Designing a nanobody against a bacterial DeoR-type domain

An arginine projects from a helix near the start of the target chain, where two aspartates and a phenylalanine of the starting nanobody gather around it. The target is a bacterial HTH deoR-type domain-containing protein.

Target sequence: MKPSTHRMLTRIKSVYMYISEKGTVTTQELVDEFGTTPRTIQRDLNVLLYNDLVRSPSKGKWTTTNKKVRISS

Starting nanobody: EVQLVESGGGLVQPGGSLRLSCAASGFTFSKYNMGWFRQAPGQEREFVALIYHYGGPTDYSDSAKGRFTISRDNAKNTVYLQMNSLKPEDTGVYFCAAKRGYDGVDEPEEMDYWGQGTQVTVSS

Co-folded model of the target and the binder:
Amino acid sequence: MKPSTHRMLTRIKSVYMYISEKGTVTTQELVDEFGTTPRTIQRDLNVLLYNDLVRSPSKGKWTTTNKKVRISS
Amino acid sequence: EVQLVESGGGLVQPGGSLRLSCAASGFTFSKYNMGWFRQAPGQEREFVALIYHYGGPTDYSDSAKGRFTISRDNAKNTVYLQMNSLKPEDTGVYFCAAKRGYDGVDEPEEMDYWGQGTQVTVSS
């Protein structure tokens, strides 16, 4: 696995865990928390969405699904 | 005003262990991704380990994976590097670094703050 791809997947775990702990968050809340752009956050959200780890209950809002994931190293 | 102060370096025999600490002040620690980099004489500063600001995800260089563990304690504004199974090739100055945002978190040029470094020497 290329280092940049691995780091991208690890970064996305941080976003997932934030959503999981907060319940429901907006895209802007993620932008503010992670100190990045809306485009970068939306890209990460799309990866999570594609993997059925998050869903959008309404426009601009995000929550986790019931799919179980292993959080530990 | 921003300070990153590394400690815990020293001389150790091959196969030994060291635990590095980095005490941070002057910024909102919980919002920053934290990393460790190292530099051997005549070499460029290289990535060793990273811990993201939220949730505990970590990443490692190929040489560190399986032997080193990064962790953080937000209540103490401190990041740690546990180094096990040390080899002579691990010898160098170890730097703590902080980055707001997560593009380029393994790139020395993208770090917002640096510590002054702590020497680690692995020798018989």
């Amino acid at each position: 696995m290329k280092p940049s791809t691995h780091r991208m997947l690890t970064r996305i775990k941080s976003v997932y865990m934030y959503i999981s702990e907060k319940g429901t968050v907006t895209t802007q809340e993620l932008v503010d928390e992670f100190g990045t752009t809306p485009r970068t956050i939306q890209r990460d959200l799309n990866v999570l969405l594609y993997n059925d780890l998050v869903r959008s209950p309404s426009k601009g809002k995000w929550t986790t699904t019931n799919k179980k994931v292993r959080i530990s190293s | 005003e921003v300070q990153l102060v590394e400690s815990g370096g020293g001389l150790v025999q091959p196969g030994g262990s060291l635990r590095l600490s980095c005490a941070a002040s002057g910024f909102t620690f919980s919002k920053y991704n934290m990393g460790w980099f190292r530099q051997a004489p005549g070499q460029e500063r290289e990535f060793v380990a990273l811990i993201y600001h939220y949730g505990g995800p970590t990443d490692y260089s190929d040489s560190a994976k399986g032997r080193f563990t990064i962790s953080r304690d937000n209540a103490k504004n401190t990041v740690y590097l546990q180094m096990n199974s040390l080899k002579p090739e691990d010898t160098g100055v170890y730097f703590c670094a902080a980055k707001r945002g997560y593009d380029g978190v393994d790139e020395p040029e993208e770090m917002d703050y640096w510590g002054q470094g702590t020497q680690v020497t692995v020798s018989s």

Residues are numbered sequentially along each chain, not by an antibody scheme. The arginine is the target's Arg7, and the site continues along its helix through Thr10, Ser14, Met17, Tyr18 and Glu21, then across to Asp32, Glu33 and Phe34. Every structure and outcome here is a computed prediction about the interface, not a measurement. Each design changes the nanobody that ranks highest so far, called the working design.

Design 1. The change is tyrosine 102 to arginine, in the binder's CDR3 loop. The tyrosine lies against the target's Arg11, Val15, Phe34 and Thr40 and hydrogen-bonds to Asp44. The result ranks lower than the start. No reliable pose emerges, but a positive charge probably sits poorly beside Arg11 and a partly nonpolar surface.

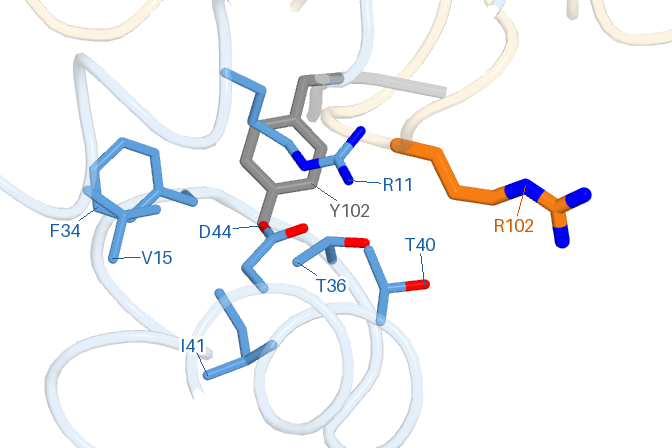
Tyrosine 102 (gray) to arginine (orange), with target residues including Arg11, Phe34 and Asp44 in blue. These views use one predicted model apiece and draw its polar contacts as dashes; some don't hold up in repeat predictions, and the text doesn't count them.

Design 2. Tyrosine 102 to isoleucine is paired with aspartate 106 to isoleucine, replacing that same ring and a CDR3 salt bridge to the target's Arg7. The pair is predicted to weaken binding and is dropped. The new contacts are uncertain, and either loss could be responsible.

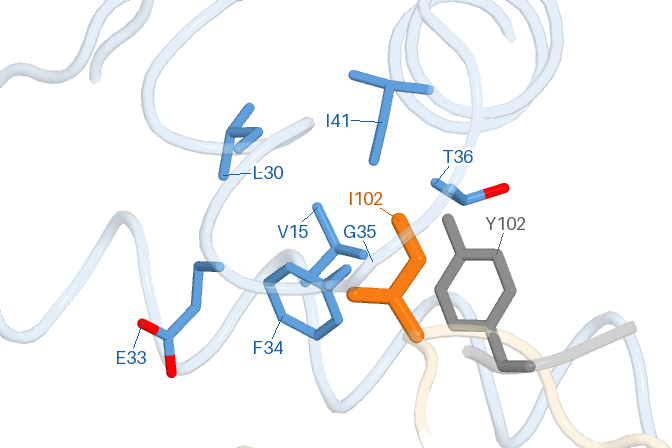
Tyrosine 102 to isoleucine, overlaid on the earlier pose near the target's Val15, Phe34 and Thr36.

Design 3. In CDR2, tyrosine 52 to histidine shrinks a ring that touches the target's Thr10, Arg11 and Ser14 and hydrogen-bonds to the Arg7 backbone. Predicted affinity is about the same, and the tyrosine stays. Histidine keeps only the Thr10 and Arg11 contacts, suggesting that the hydrogen bond adds little.

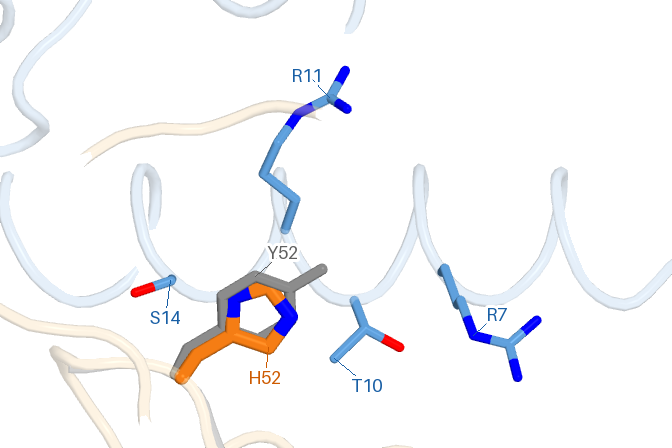
Tyrosine 52 to histidine, beside the target's Arg7, Thr10, Arg11 and Ser14.

Design 4. Also in CDR2 comes tyrosine 54 to tryptophan. The tyrosine rests on the target's Met17, Tyr18 and Glu21, hydrogen-bonding to Glu21 and, through its own backbone, to Ser14. This design scores below the start. Its pose is unresolved; the larger ring, lacking a hydroxyl, may be unable to reproduce the Glu21 bond.

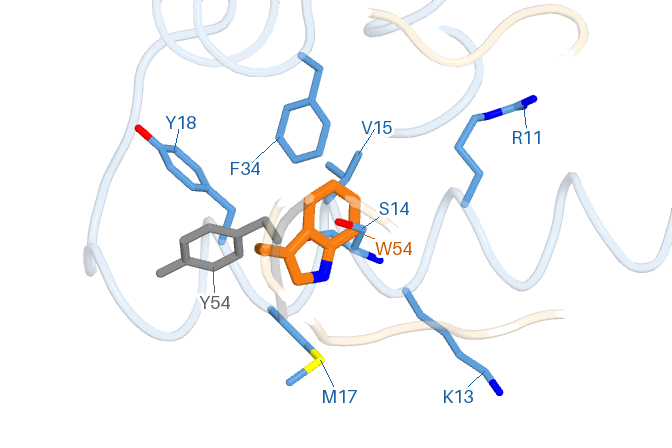
Tyrosine 54 to tryptophan, overlaid on the earlier pose near the target's Ser14, Met17 and Tyr18.

Design 5. Aspartate 59 to glutamate lengthens a CDR2 acid that hydrogen-bonds to the target's His6 and forms a salt bridge with Arg7. The change is predicted to strengthen binding and enters the working design. Glu59 keeps the bridge and leans on His6. Elsewhere, binder Tyr54 and Val105 settle against target Ser14 and Arg7 respectively, while binder Lys31 loses its bridge to Glu33 and binder Tyr52 leaves Arg11. The extra reach may let the nanobody seat itself differently.

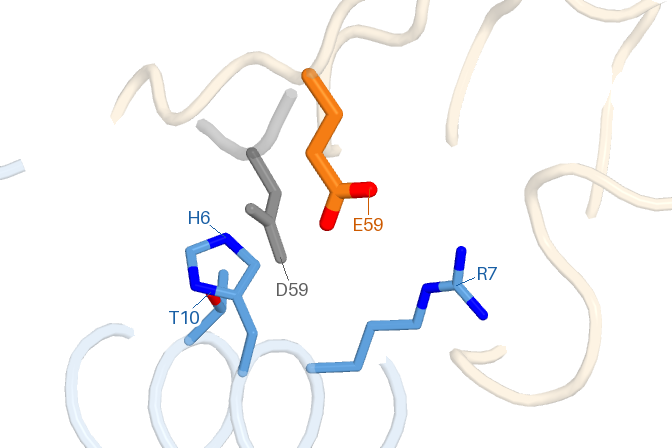
Aspartate 59 to glutamate, with the target's His6, Arg7 and Thr10.

Design 6. Histidine 53 to arginine replaces a CDR2 ring that touches the target's Phe34 and hydrogen-bonds to both the backbone and side chain of Glu33. Predicted affinity is much lower. There is no dependable pose, but histidine's compact shape may matter more than offering Glu33 an opposite charge.

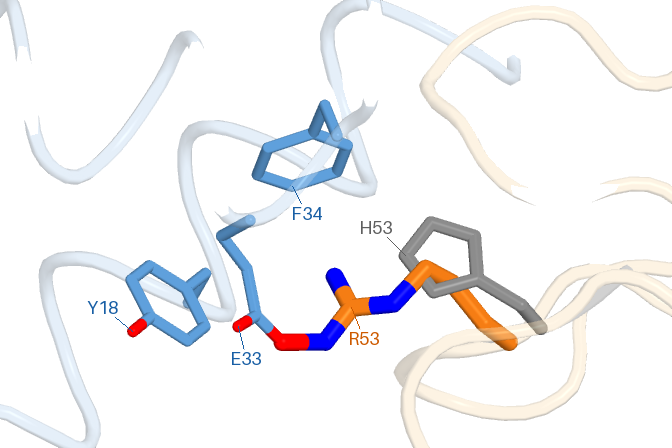
Histidine 53 to arginine, near the target's Tyr18, Glu33 and Phe34.

Design 7. In CDR1, lysine 31 to arginine alters a residue that now only grazes the target's Asp32 and Glu33. The design ranks lower and is set aside. The charge is unchanged and the pose uncertain, so the contacts offer no explanation.

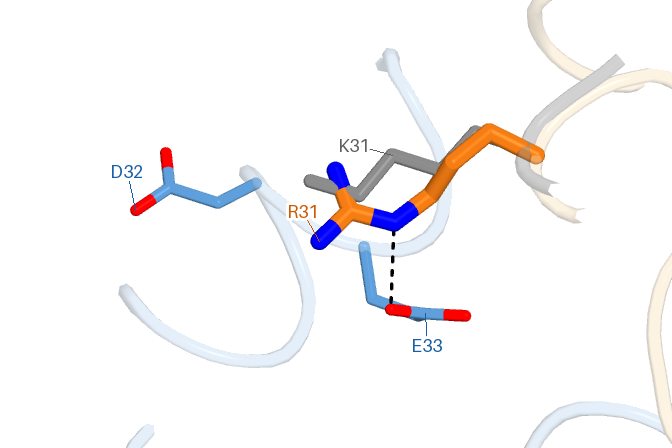
Lysine 31 to arginine, beside the target's Asp32 and Glu33.

Design 8. Arginine 100 to histidine affects a CDR3 residue that hydrogen-bonds to the target's backbone at Asp32 and Glu33 and lies against Gly35. This nanobody is predicted to bind much worse. It cannot be placed reliably, but histidine is probably too short to donate to both backbone carbonyls.

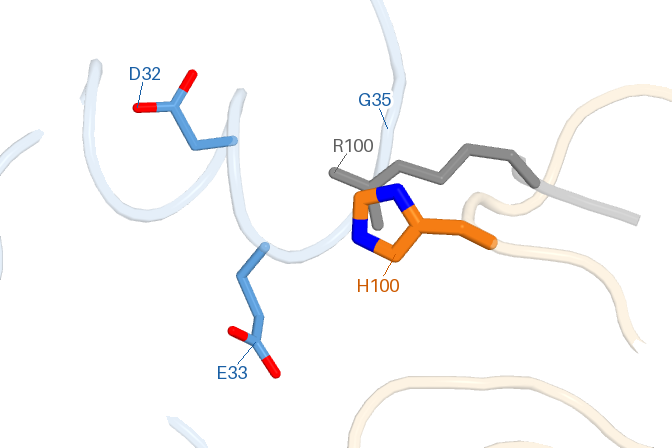
Arginine 100 to histidine, with the target's Asp32, Glu33 and Gly35.

Design 9. Tyrosine 54 to phenylalanine removes just the hydroxyl from a residue that covers the target's Ser14, Met17 and Tyr18 and hydrogen-bonds to Glu21. It scores far below the working design. Even without a trustworthy pose, so small a change points to the hydroxyl, most likely through its bond to Glu21.

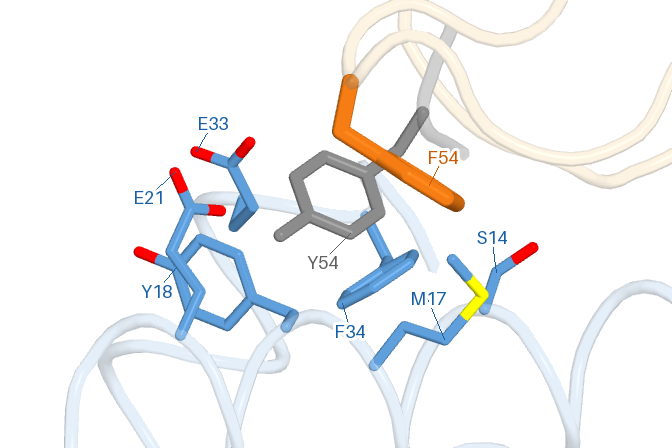
Tyrosine 54 to phenylalanine, among the target's Ser14, Met17, Tyr18 and Glu21.

Design 10. Lysine 31 to arginine comes with glycine 55 to leucine, in CDR2. The lysine skims the target's Asp32 and Glu33, and the glycine has no lasting contact. The pair ranks higher and becomes the working design. Arg31 forms a salt bridge with target Glu33 and Leu55 meets target Met17, though binder Tyr54 loses its backbone bond to Ser14. Since Arg31 alone ranks lower in design 7, the leucine appears to make the difference, probably by covering the nonpolar methionine.

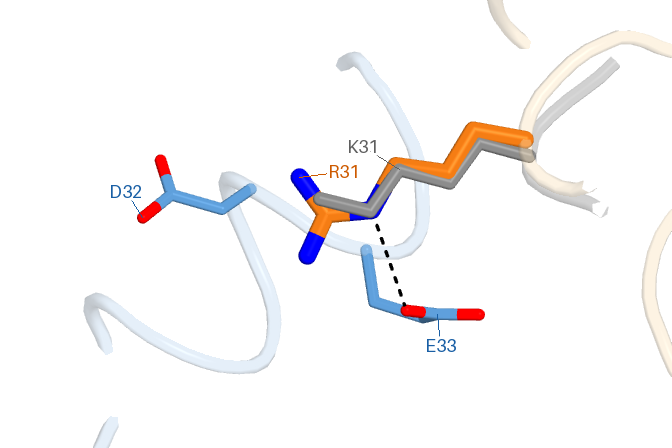
Lysine 31 to arginine, shown with the target's Asp32 and Glu33.

Design 11. Arginine 31 to histidine and valine 105 to arginine replace, respectively, the bridge to the target's Glu33 and a CDR3 contact with its Arg7. Together they are predicted to weaken binding greatly. No clear pose results. Repulsion between binder Arg105 and target Arg7 is plausible, but cannot be separated from the change at position 31.

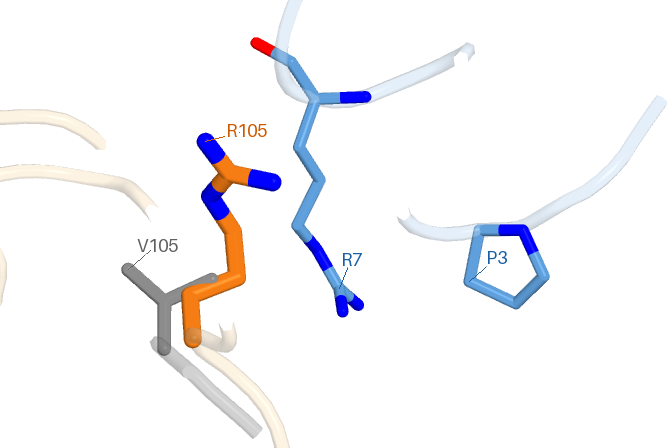
Valine 105 to arginine, overlaid on the earlier pose near the target's Pro3 and Arg7.

Design 12. Aspartate 106 to asparagine neutralizes a side chain that lies along the target's Arg7 and pairs with its charge. The design ranks about level, so the aspartate remains. Asn106 still touches Arg7 and now hydrogen-bonds to it. This charge seems dispensable, perhaps because binder Glu59 supplies another.

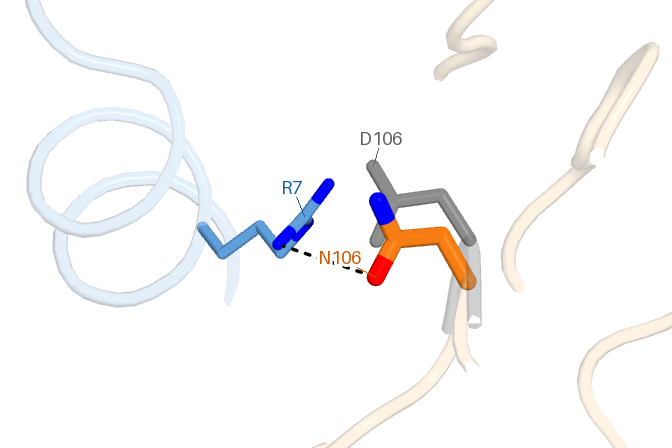
Aspartate 106 to asparagine, beside the target's Arg7.

Design 13. Histidine 53 to isoleucine accompanies aspartate 106 to valine. The histidine touches the target's Glu33 and bonds to its backbone, while the aspartate bridges to target Arg7. Predicted affinity is far lower. The new contacts are unknown, but neither nonpolar side chain can hydrogen-bond, and either could account for the drop.

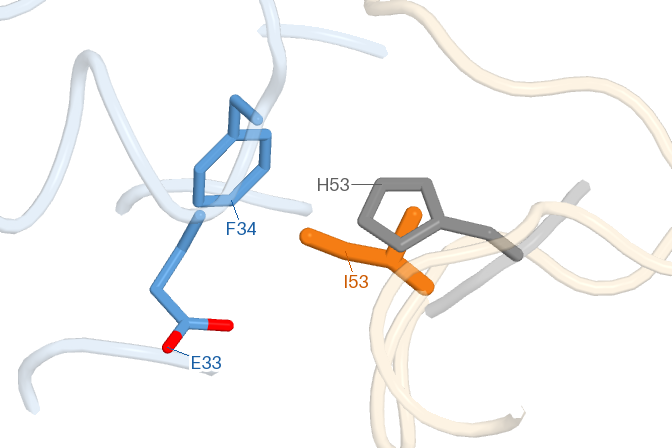
Histidine 53 to isoleucine, with the target's Glu33 and Phe34.

Design 14. Arginine 31 to tryptophan and histidine 53 to tryptophan exchange two partners of the target's Glu33, one bonded to its side chain and one to its backbone. The design ranks much lower. Its placement is doubtful; two bulky rings may crowd the glutamate while stripping it of polar partners.

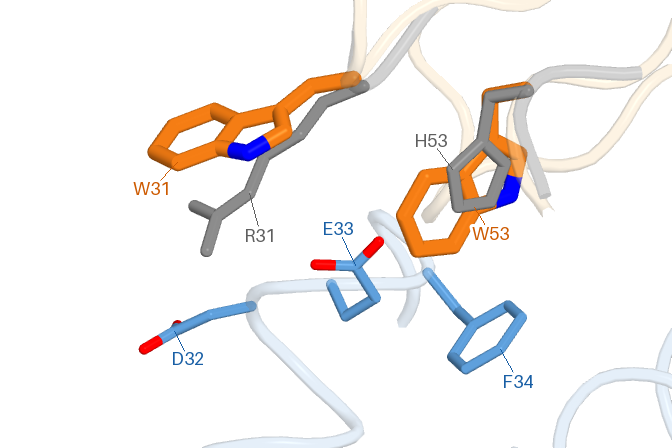
Arginine 31 and histidine 53 to tryptophan, overlaid on the earlier pose near the target's Asp32, Glu33 and Phe34.

Design 15. Tyrosine 54 to isoleucine is combined with arginine 100 to glutamate. The tyrosine now contacts the target's Ser14, Met17, Tyr18 and Phe34, bonding to Glu21 and the Met17 backbone; the arginine holds the target's backbone at Asp32 and Glu33. The combination is predicted to bind far worse. No pose is reliable, and both changes are suspect: isoleucine has no hydroxyl, and glutamate brings negative charge toward an acidic patch.

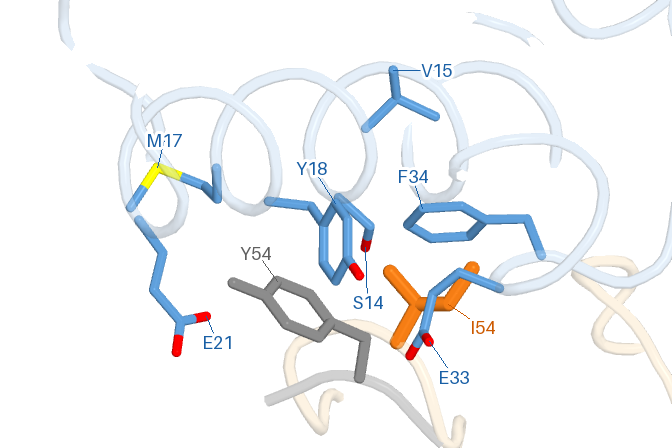
Tyrosine 54 to isoleucine, overlaid on the earlier pose near the target's Met17, Tyr18 and Glu21.

Design 16. Proline 57 to leucine changes a CDR2 residue resting on the target's Thr10. It scores above the working design and is carried forward. Leu57 touches the same threonine, so the contacts do not explain the gain, though a snugger fit or a freer backbone might.

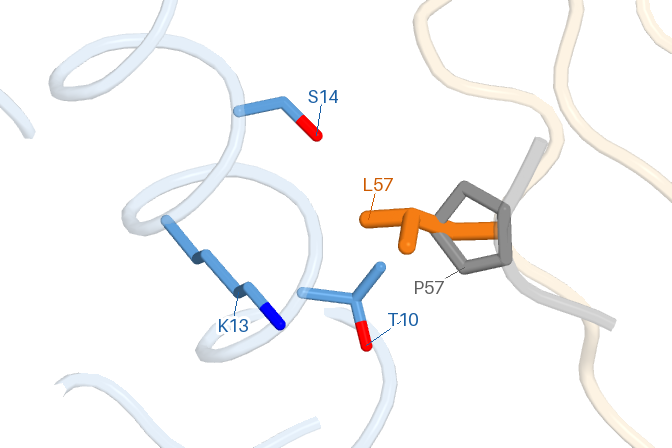
Proline 57 to leucine, near the target's Thr10, Lys13 and Ser14.

Design 17. Glutamate 59 to aspartate is joined by methionine 111 to tyrosine, in CDR3. The glutamate hydrogen-bonds to the target's His6 and Thr10 and bridges to Arg7; the methionine makes no consistent contact. Predicted affinity is higher, and both changes are kept. Asp59 retains the bridge without those hydrogen bonds, Tyr111 finds no steady target partner, and binder His53 loses its bond to the Glu33 backbone. These contacts leave the gain unexplained, and neither change can be credited alone.

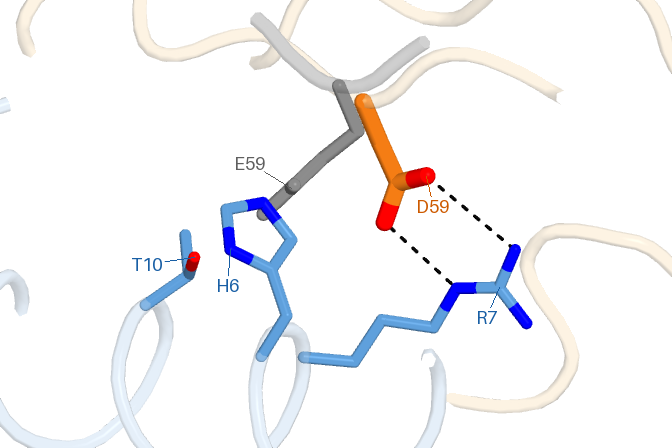
Glutamate 59 to aspartate, with the target's His6, Arg7 and Thr10.

Design 18. Tyrosine 54 to leucine replaces a ring that sits among the target's Ser14, Met17, Tyr18 and Phe34, bonding to Glu21 and the backbones of Met17 and Tyr18. The design ranks far lower. Leu54 reaches only Ser14 and Phe34. Binder Leu55 picks up target Lys13 and Ile71, and binder Arg100 bridges to Glu33, while binder Asp106 no longer lies against Arg7. The additions apparently cannot replace the tyrosine's broad contact and hydrogen bonds.

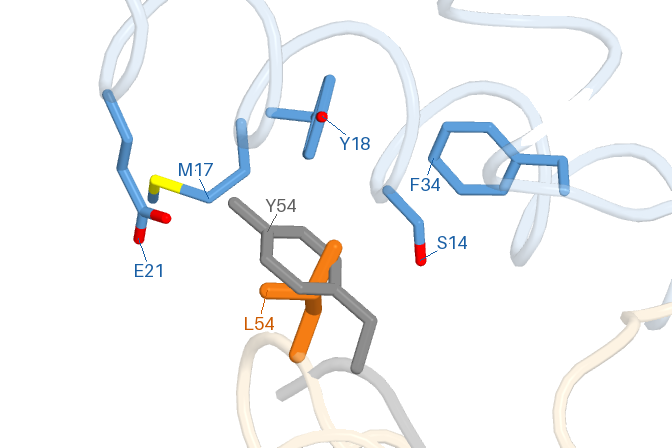
Tyrosine 54 to leucine, among the target's Ser14, Met17, Tyr18, Glu21 and Phe34.

The best overall is design 17, which is predicted to bind far better than the start. It carries lysine 31 to arginine, glycine 55 to leucine, proline 57 to leucine and methionine 111 to tyrosine, with position 59 back at aspartate.

Final nanobody: EVQLVESGGGLVQPGGSLRLSCAASGFTFSRYNMGWFRQAPGQEREFVALIYHYLGLTDYSDSAKGRFTISRDNAKNTVYLQMNSLKPEDTGVYFCAAKRGYDGVDEPEEYDYWGQGTQVTVSS

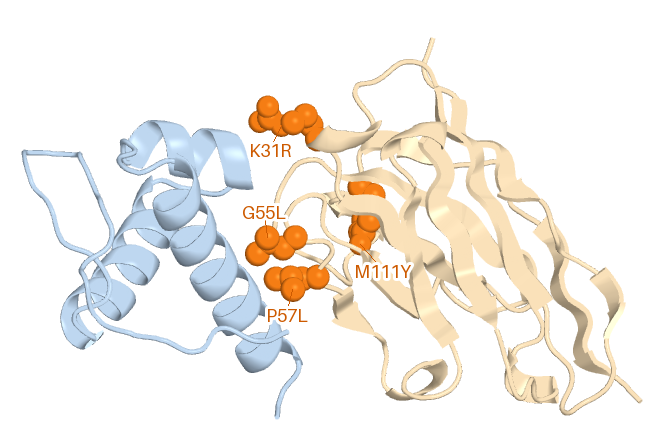
The final complex, with the target pale blue, the binder pale orange and side chains that differ from the start as orange spheres.

The predictions most clearly favor tyrosine at binder position 54, with its ring against the target's Ser14, Met17, Tyr18 and Phe34 and its hydroxyl reaching Glu21. Every replacement tried ranks lower, even phenylalanine. Nearby they favor leucines at 55 and 57, covering the target's Met17 and Thr10.

Around the target's Asp32 and Glu33, they favor hydrogen-bond donors of particular shapes: a compact histidine at binder position 53 and a long arginine at 100. Binder Arg31 adds a salt bridge there, but shows no benefit alone. Tyrosine is preferred at 102, against the target's Arg11 and Phe34. The target's Arg7 is met by an acid of either length at binder position 59, valine at 105, and aspartate or asparagine at 106, while position 52 accepts tyrosine or histidine.

The predictions argue against losing the hydroxyl at binder position 54, shortening Arg100, or placing arginine at 53 or 102. Less certainly, since these changes come in pairs, they also disfavor bulky rings beside the target's Glu33, a positive charge facing its Arg7, and nonpolar side chains at binder positions 53 and 106.